# Side-chain choices in a minibinder against a nucleotidyltransferase domain

The target is a nucleotidyltransferase domain-containing protein from Bacteroidota.

Target sequence: MKLHPYMAQRMDQLHELCRKYRVSRLYAFGSIVSGTFDVKTSDIDLQVVLLPIKDPVSKGLTLLELWDELEKLFEKKVDLLTDQPIKNPFFRKALEETKILVYDRASQEIPV

Starting binder sequence: MSKRERLVPKLEAAFERFDRASLAGDDRGKKRAKERLRELIEAADPEFVYDFIEIFREFRKRNR

The two are predicted to dock like this:
């Protein structure tokens, strides 16, 4: 439903990380958007789509670095999903119906 | 043992070094762990590279 303030308050820094690590789109899901987020105990659940990176090794290392920086930003565990197909159909449906777009590079590209 | 079964323990050791260095604020240690990960993945079968992130996710679930 609504993005919890814990993430919303950090949105500028989150977008800066997304620009640095060549993120195309970032989605939030789970408790941070469902109204059940507990600042003390909840993890941060994100799904990321990177801009195309031809070298799979570079893509993997970029994701690792982004993941580490996200955990530093939120000071919490982050579960970071990619754009790879999700095998569990119940989880896939729930994700698609509840996720909220929190960064879109096309919308953030403001003319200089 | 398959090539995957021999590679995964080496990846997990490097993941642990990366995570420990990150928690300690040890930027040089993080860089060395990333270099080791690059070496391991570059020596691997190209299809294995797509499993890299999922192996890391499973590692973190067990160790965090």
């Amino acid at each position: 439903m609504k993005l919890h303030p814990y993430m919303a308050q950090r949105m500028d820094q989150l977008h800066e990380l997304c620009r640095k690590y060549r993120v195309s789109r970032l989605y939030a899901f789970g408790s941070i958007v469902s109204g059940t987020f507990d600042v003390k105990t909840s993890d941060i659940d994100l799904q990321v789509v990177l801009l195309p990176i031809k070298d799979p090794v570079s893509k993997g290392l970029t994701l690792l670095e982004l993941w580490d920086e996200l955990e530093k930003l939120f000071e919490k565990k982050v579960d970071l999903l990619t754009d790879q197909p999700i095998k569990n159909p119940f989880f896939r449906k729930a994700l698609e119906e509840t996720k909220i777009l929190v960064y879109d590079r096309a919308s953030q590209e403001i003319p200089v | 043992m398959s090539k995957r079964e021999r590679l995964v323990p080496k990846l997990e050791a490097a993941f642990e070094r990366f995570d420990r260095a990150s928690l300690a604020g040890d930027d040089r240690g993080k860089k060395r762990a990333k270099e080791r990960l690059r070496e391991l993945i570059e020596a691997a079968d190209p299809e294995f590279v797509y499993d890299f992130i999922e192996i890391f996710r499973e590692f973190r679930k067990r160790n965090r």

All structures and binding outcomes described here come from computation, and none has been measured.

## 1. Phe18Tyr

What happens when Phe18Tyr adds a hydroxyl to a ring in the binder's first helix?

Prediction: The variant ranks worse than the starting design, which remains the baseline. Phe18 rests against target Leu64 and Asp68, whereas tyrosine trades that packing for a hydrogen bond to target Glu65. Binder Lys30 also loses its salt bridge to Asp68. The new bond probably does not repay these losses.

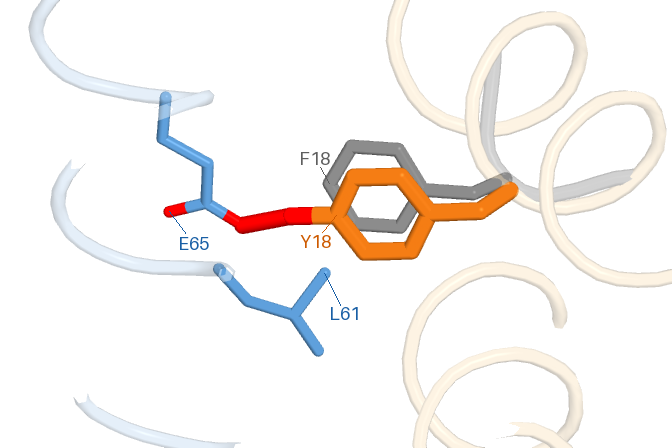
Phe18Tyr near target Leu61 and Glu65 (blue), with the old side chain (gray) overlaid on the pose of the new one (orange). Dashes in these pictures mark polar contacts in a single prediction; the discussion ignores those that don't recur across predictions.

## 2. Phe56Tyr

How does the same chemical change fare in the binder's third helix, as Phe56Tyr?

Prediction: It is computed to be favorable, and Tyr56 enters the baseline. Both rings lie against target Leu64 and Trp67. Elsewhere, binder Leu37 and Phe52 gain contact with target Leu61, and binder Arg38 hydrogen-bonds to target Ser58, while binder Glu42 leaves target Val57. The benefit may come from how the whole binder settles, since the hydroxyl has no evident target partner.

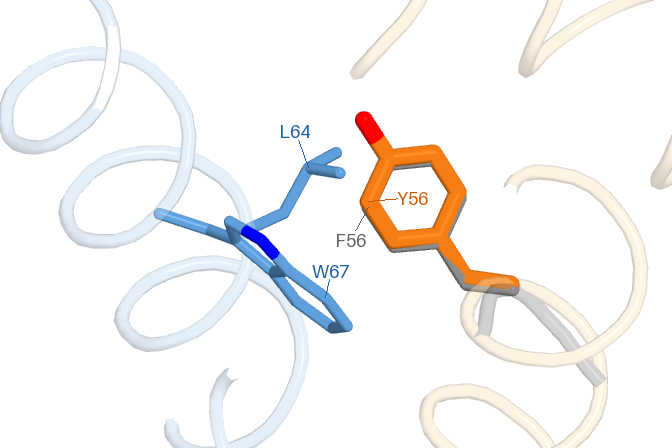
Phe56Tyr beside target Leu64 and Trp67.

## 3. Arg57Tyr

One position along, what comes of exchanging a charge for a ring with Arg57Tyr?

Prediction: This variant ranks far worse and is dropped. Arg57 touches target Trp67 and Leu81, forms a salt bridge with target Asp79 and hydrogen-bonds to the backbone of target Leu80. Tyrosine preserves the packing but neither polar interaction, which suggests that much of arginine's value lies in its charged tip.

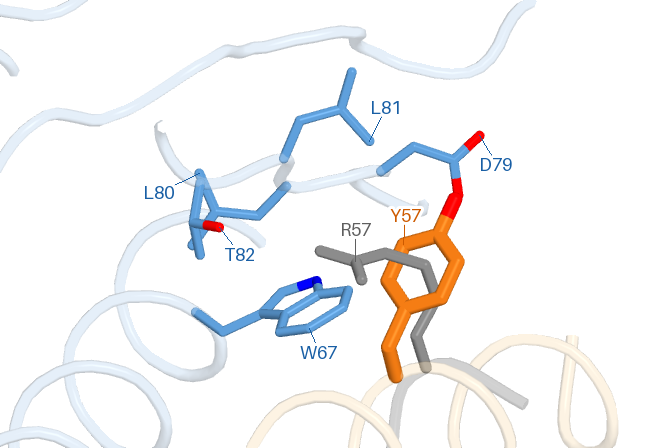
Arg57Tyr with target Trp67, Asp79, Leu80 and Leu81.

## 4. Arg57Met

And if Arg57Met puts a flexible, uncharged chain there?

Prediction: The substitution is computed to be strongly unfavorable, so Arg57 stays. Methionine retains only target Trp67, giving up Asp79, Leu80 and Leu81. It can mimic arginine's hydrocarbon stem but, like tyrosine, cannot form a salt bridge, a likely reason for both results.

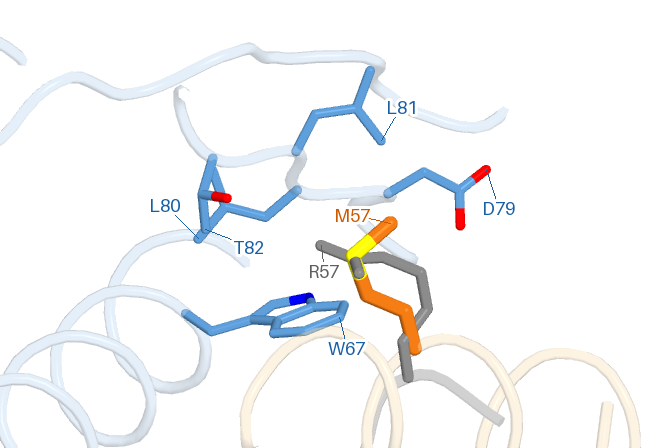
Arg57Met with target Trp67, Asp79, Leu80 and Leu81.

## 5. Arg60Lys

Does it matter when Arg60Lys swaps one positive residue for another in the third helix?

Prediction: The ranking is about the same, and the baseline keeps Arg60. Either side chain leans on target Trp67 and pairs with target Glu71. Although binder Arg38 loses its hydrogen bond to target Ser58, a long stem with a positive end seems sufficient here.

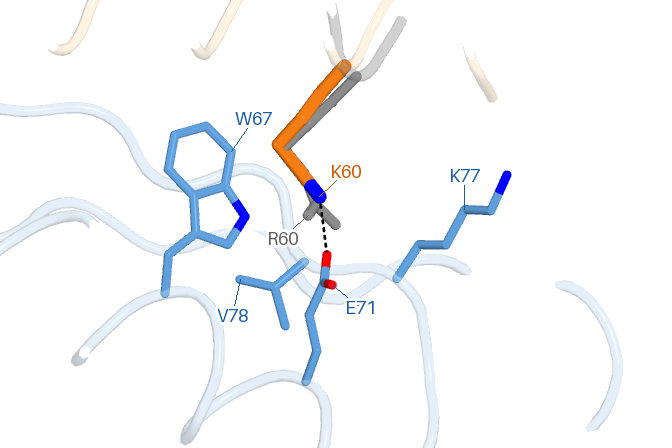
Arg60Lys near target Trp67 and Glu71.

## 6. Lys34Asn

In the binder's second helix, what follows when Lys34Asn introduces a short, neutral amide?

Prediction: Asparagine ranks worse and is not kept. Lys34 runs along target Leu61 and Glu65 and makes a salt bridge with the latter. Asparagine manages only a hydrogen bond to Glu65, and binder Arg57 also slips off target Leu81. Both reach and charge plausibly matter, though this variant cannot separate them.

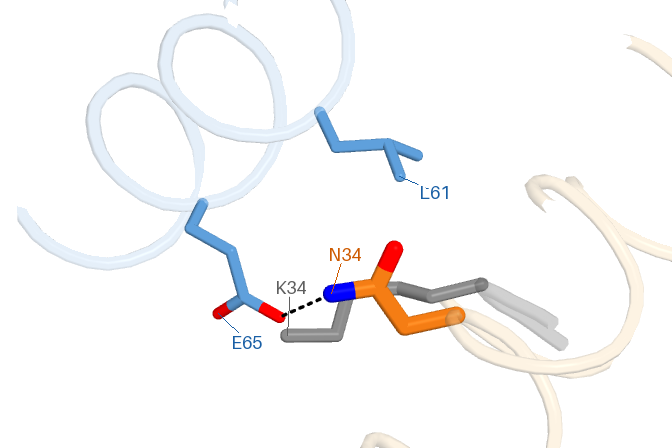
Lys34Asn with target Leu61 and Glu65.

## 7. Phe18Tyr

With Tyr56 now in the binder, how does Phe18Tyr compare?

Prediction: It ranks far worse, leaving Phe18 in place. Here phenylalanine contacts target Leu64, Glu65 and Asp68; tyrosine loses Glu65 and adds a hydrogen bond to Asp68. Binder Lys30, Phe52 and Ile53 also lose their links to target Glu65, Leu61 and Trp67, respectively. Accommodating the hydroxyl may disturb the wider fit.

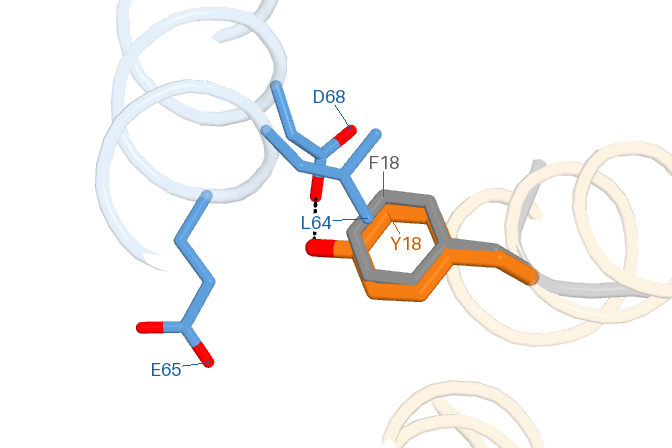
Phe18Tyr among target Leu64, Glu65 and Asp68.

## 8. Ile53Val

What is the effect of trimming one carbon from a third-helix side chain with Ile53Val?

Prediction: The trim is computed to be unfavorable and is set aside. Ile53 spans target Leu63 and Trp67, while valine reaches only Leu63. Binder Arg38 and Phe52 also let go of target Ser58 and Leu61, respectively. Valine appears too small to cover this nonpolar patch.

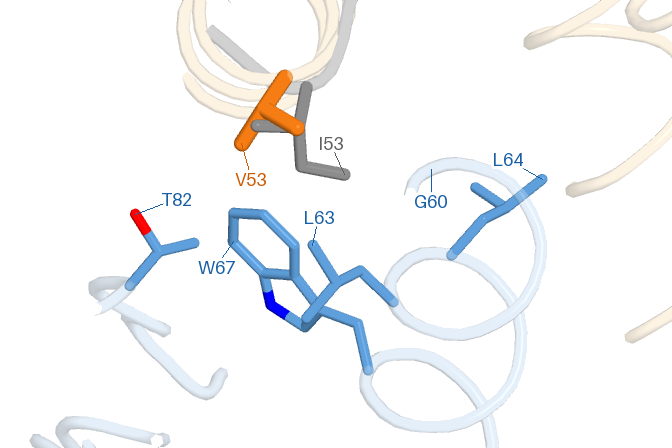
Ile53Val near target Gly60, Leu63, Leu64 and Trp67.

## 9. Ile41Leu

Ile41Leu only moves a branch point in a second-helix side chain; does the ranking respond?

Prediction: Leucine ranks better and joins the baseline. Both isomers touch target Val57, and the one new contact is between binder Phe52 and target Leu64. Leucine generally suits helices better than isoleucine and may seat this one differently, but its own contacts do not explain the gain.

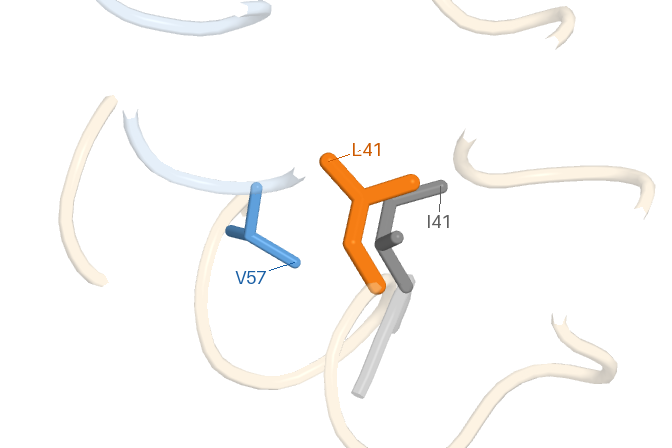
Ile41Leu beside target Val57.

## 10. Arg64Lys

What does Arg64Lys do at the binder's C-terminal end?

Prediction: The variant ranks about level with the baseline, so Arg64 remains. Arginine pairs with target Glu71, whereas lysine pairs with target Asp43 and touches target Lys77. Binder Arg38 and Arg60 lose some packing. This loop residue is probably mobile enough to exchange one acidic partner for another at little cost.

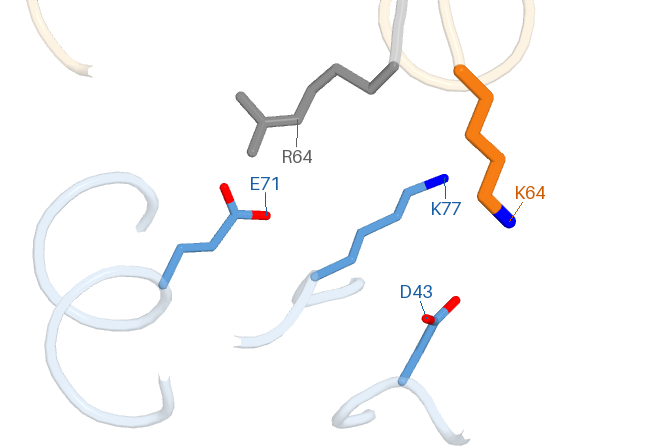
Arg64Lys with target Asp43, Glu71 and Lys77.

## 11. Ser22Arg

Suppose Ser22Arg replaces a small first-helix residue with a long, charged one: what then?

Prediction: The result is computed to be roughly neutral, and Ser22 is retained. Serine's hydrogen bond to target Asp68 gives way to packing against that residue and a salt bridge with target Glu71. Meanwhile, binder Phe18 loses Asp68 and binder Leu37 loses target Leu61, so gains and losses may cancel.

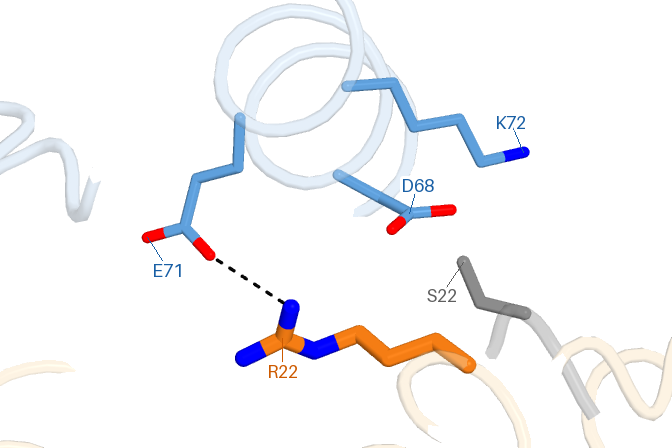
Ser22Arg near target Asp68, Glu71 and Lys72.

## 12. Ile53His

How does a polar ring, introduced by Ile53His, compare with a branched hydrocarbon?

Prediction: Histidine is computed to be favorable and is carried forward. It keeps isoleucine's contacts with target Leu63 and Trp67, extends to target Leu80 and Thr82, and hydrogen-bonds to the Leu80 backbone. A compact ring that both fills space and bonds to a strand apparently outweighs the losses elsewhere: binder Lys30's salt bridge to target Glu65 and binder Phe52's contact with target Leu64.

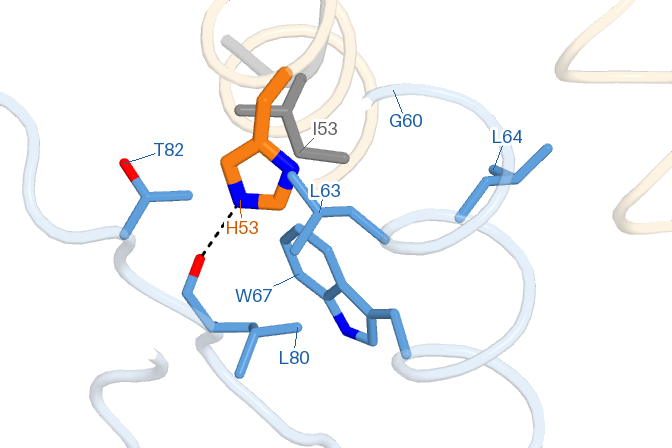
Ile53His with target Leu63, Trp67, Leu80 and Thr82.

## 13. His53Tyr

What if His53Tyr makes that ring larger?

Prediction: Tyrosine ranks worse, so His53 holds its place. The hydrogen bond to the target Leu80 backbone survives, as do contacts with target Leu63, Trp67 and Thr82, but packing against Leu80 disappears. Binder Tyr50 also loses a backbone hydrogen bond with target Gln84. Despite new contacts from binder Phe15, Ser22 and Lys30, the longer ring seems to fit less snugly beside the strand.

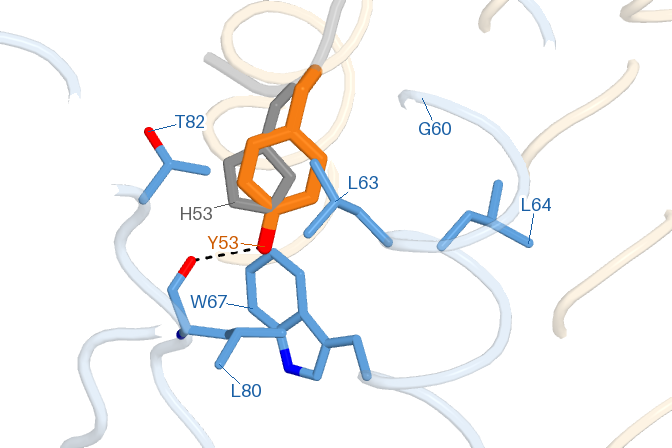
His53Tyr with target Leu63, Trp67, Leu80 and Thr82.

## 14. Lys31Ala

Does removing a second-helix charge through Lys31Ala make a difference?

Prediction: The ranking hardly moves, and Lys31 stays. Neither lysine nor alanine makes a lasting contact with the target, so there is presumably little at the interface to gain or lose.

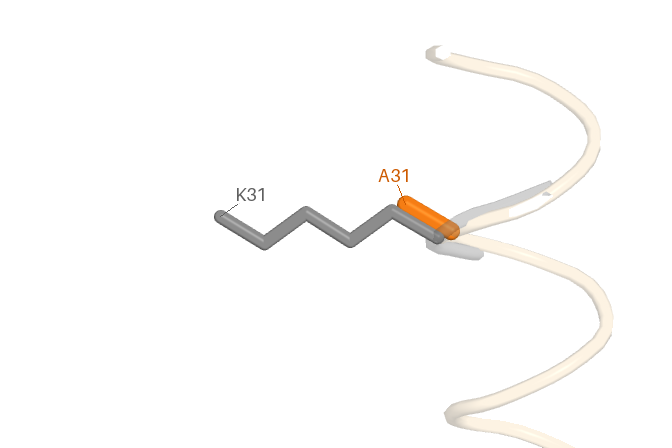
Lys31Ala, with no target residue near enough to show.

## 15. Asp27Glu

What about lengthening an acid in the same helix with Asp27Glu?

Prediction: This is computed to be about neutral and is not adopted. The negative charge is conserved and neither residue engages the target consistently, which fits the unchanged ranking.

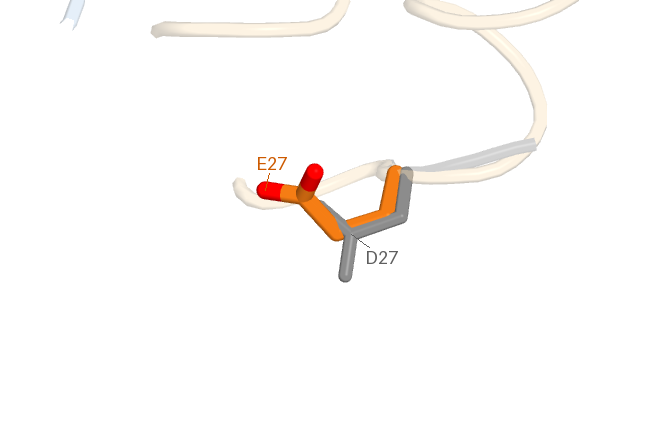
Asp27Glu, with no target residue within drawing range.

## 16. Phe48Asp

Where does Phe48Asp rank, with an acid replacing a ring early in the third helix?

Prediction: It ranks better, and Asp48 becomes part of the baseline. Neither residue holds a contact with the target, but nearby binder Tyr50 shifts its packing from target Pro56 to target Gln84. The effect is presumably indirect. Aspartate can stabilize the start of a helix, although the contacts do not establish that as the cause.

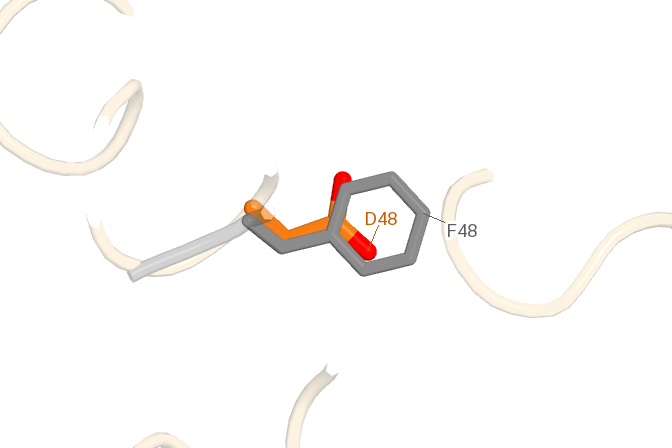
Phe48Asp, with no target residue close enough to appear.

## 17. Glu54His

Further along that helix, how does Glu54His fare?

Prediction: The two designs rank about equally, and Glu54 is kept. Glutamate only grazes target Gln84, and histidine finds no stable partner. So marginal a contact probably contributes little.

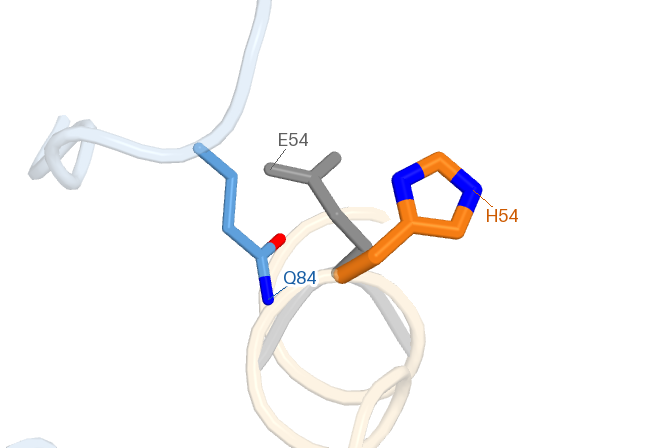
Glu54His near target Gln84.

## 18. Phe18Tyr

Now that the binder also carries Leu41, Asp48 and His53, what does Phe18Tyr do?

Prediction: This time it ranks about the same, and the baseline retains Phe18. Tyrosine keeps target Leu64 and Asp68, loses Glu65, and makes no hydrogen bond to the target. Other binder contacts are undisturbed, unlike in the earlier Phe18Tyr variants, suggesting that the hydroxyl's cost depends on whether the surrounding interface rearranges.

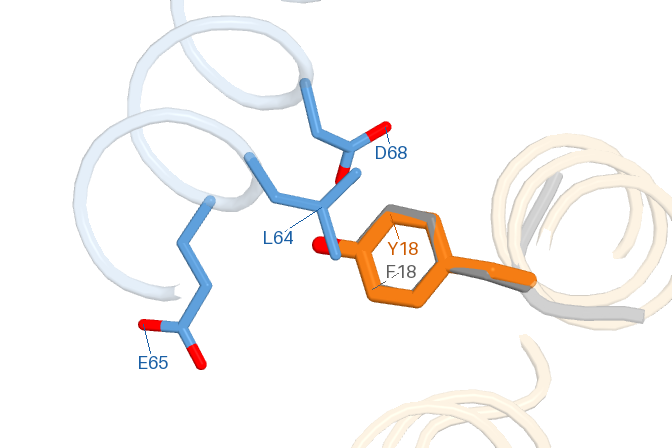
Phe18Tyr beside target Leu64, Glu65 and Asp68.

## 19. Phe52Leu

What results when Phe52Leu exchanges a third-helix ring for a smaller hydrophobic group?

Prediction: The exchange is computed to be unfavorable, so Phe52 remains. Phenylalanine covers target Gly60 and Leu61, but leucine meets only Gly60. Binder Val49 also loses target Pro56 and Val57, and binder Tyr50 loses its backbone hydrogen bond with target Gln84. Glycine leaves a shallow spot on the target helix, where a broad ring may help seat neighboring binder residues.

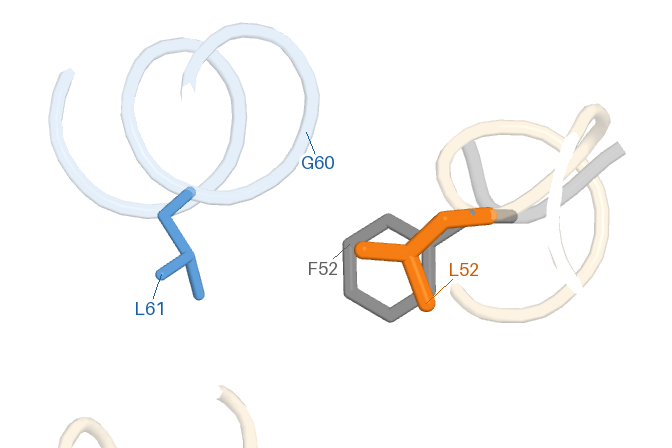
Phe52Leu with target Gly60 and Leu61.

## What the predictions favor

The best design carries Ile41Leu/Phe48Asp/Ile53His/Phe56Tyr. It ranks far better than the start, and its interface is predicted with confidence.

Final binder sequence: MSKRERLVPKLEAAFERFDRASLAGDDRGKKRAKERLRELLEAADPEDVYDFHEIYREFRKRNR

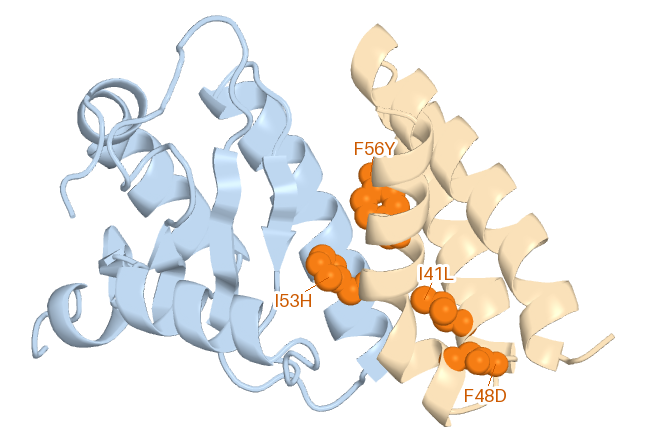
The final complex, with the target in pale blue, the binder in pale orange and the substituted side chains as orange spheres.

The predictions favor a binder that covers the nonpolar face of the target helix from Val57 to Trp67. On the binder, that means leucine at 41 against Val57, phenylalanine at 52 over Gly60 and Leu61, tyrosine at 56 on Leu64 and Trp67, and phenylalanine at 18 beside Leu64. At 53, histidine does best among the residues tried, combining close packing with a hydrogen bond to the target strand.

Around this core, the predictions favor long, positive side chains facing target acids. Binder Arg57, paired with Asp79, is the clearest case, followed by Lys34 with Glu65. Arginine and lysine serve about equally at binder positions 60 and 64. Away from direct contact, aspartate is preferred to phenylalanine at 48, while the substitutions tried at 27, 31 and 54 matter little.

The modelled results argue against uncharged replacements at 57 or 34, valine or tyrosine at 53, and leucine at 52. Tyrosine at 18 is neutral at best, even though it sometimes adds a hydrogen bond: a new contact has to be weighed against those it displaces.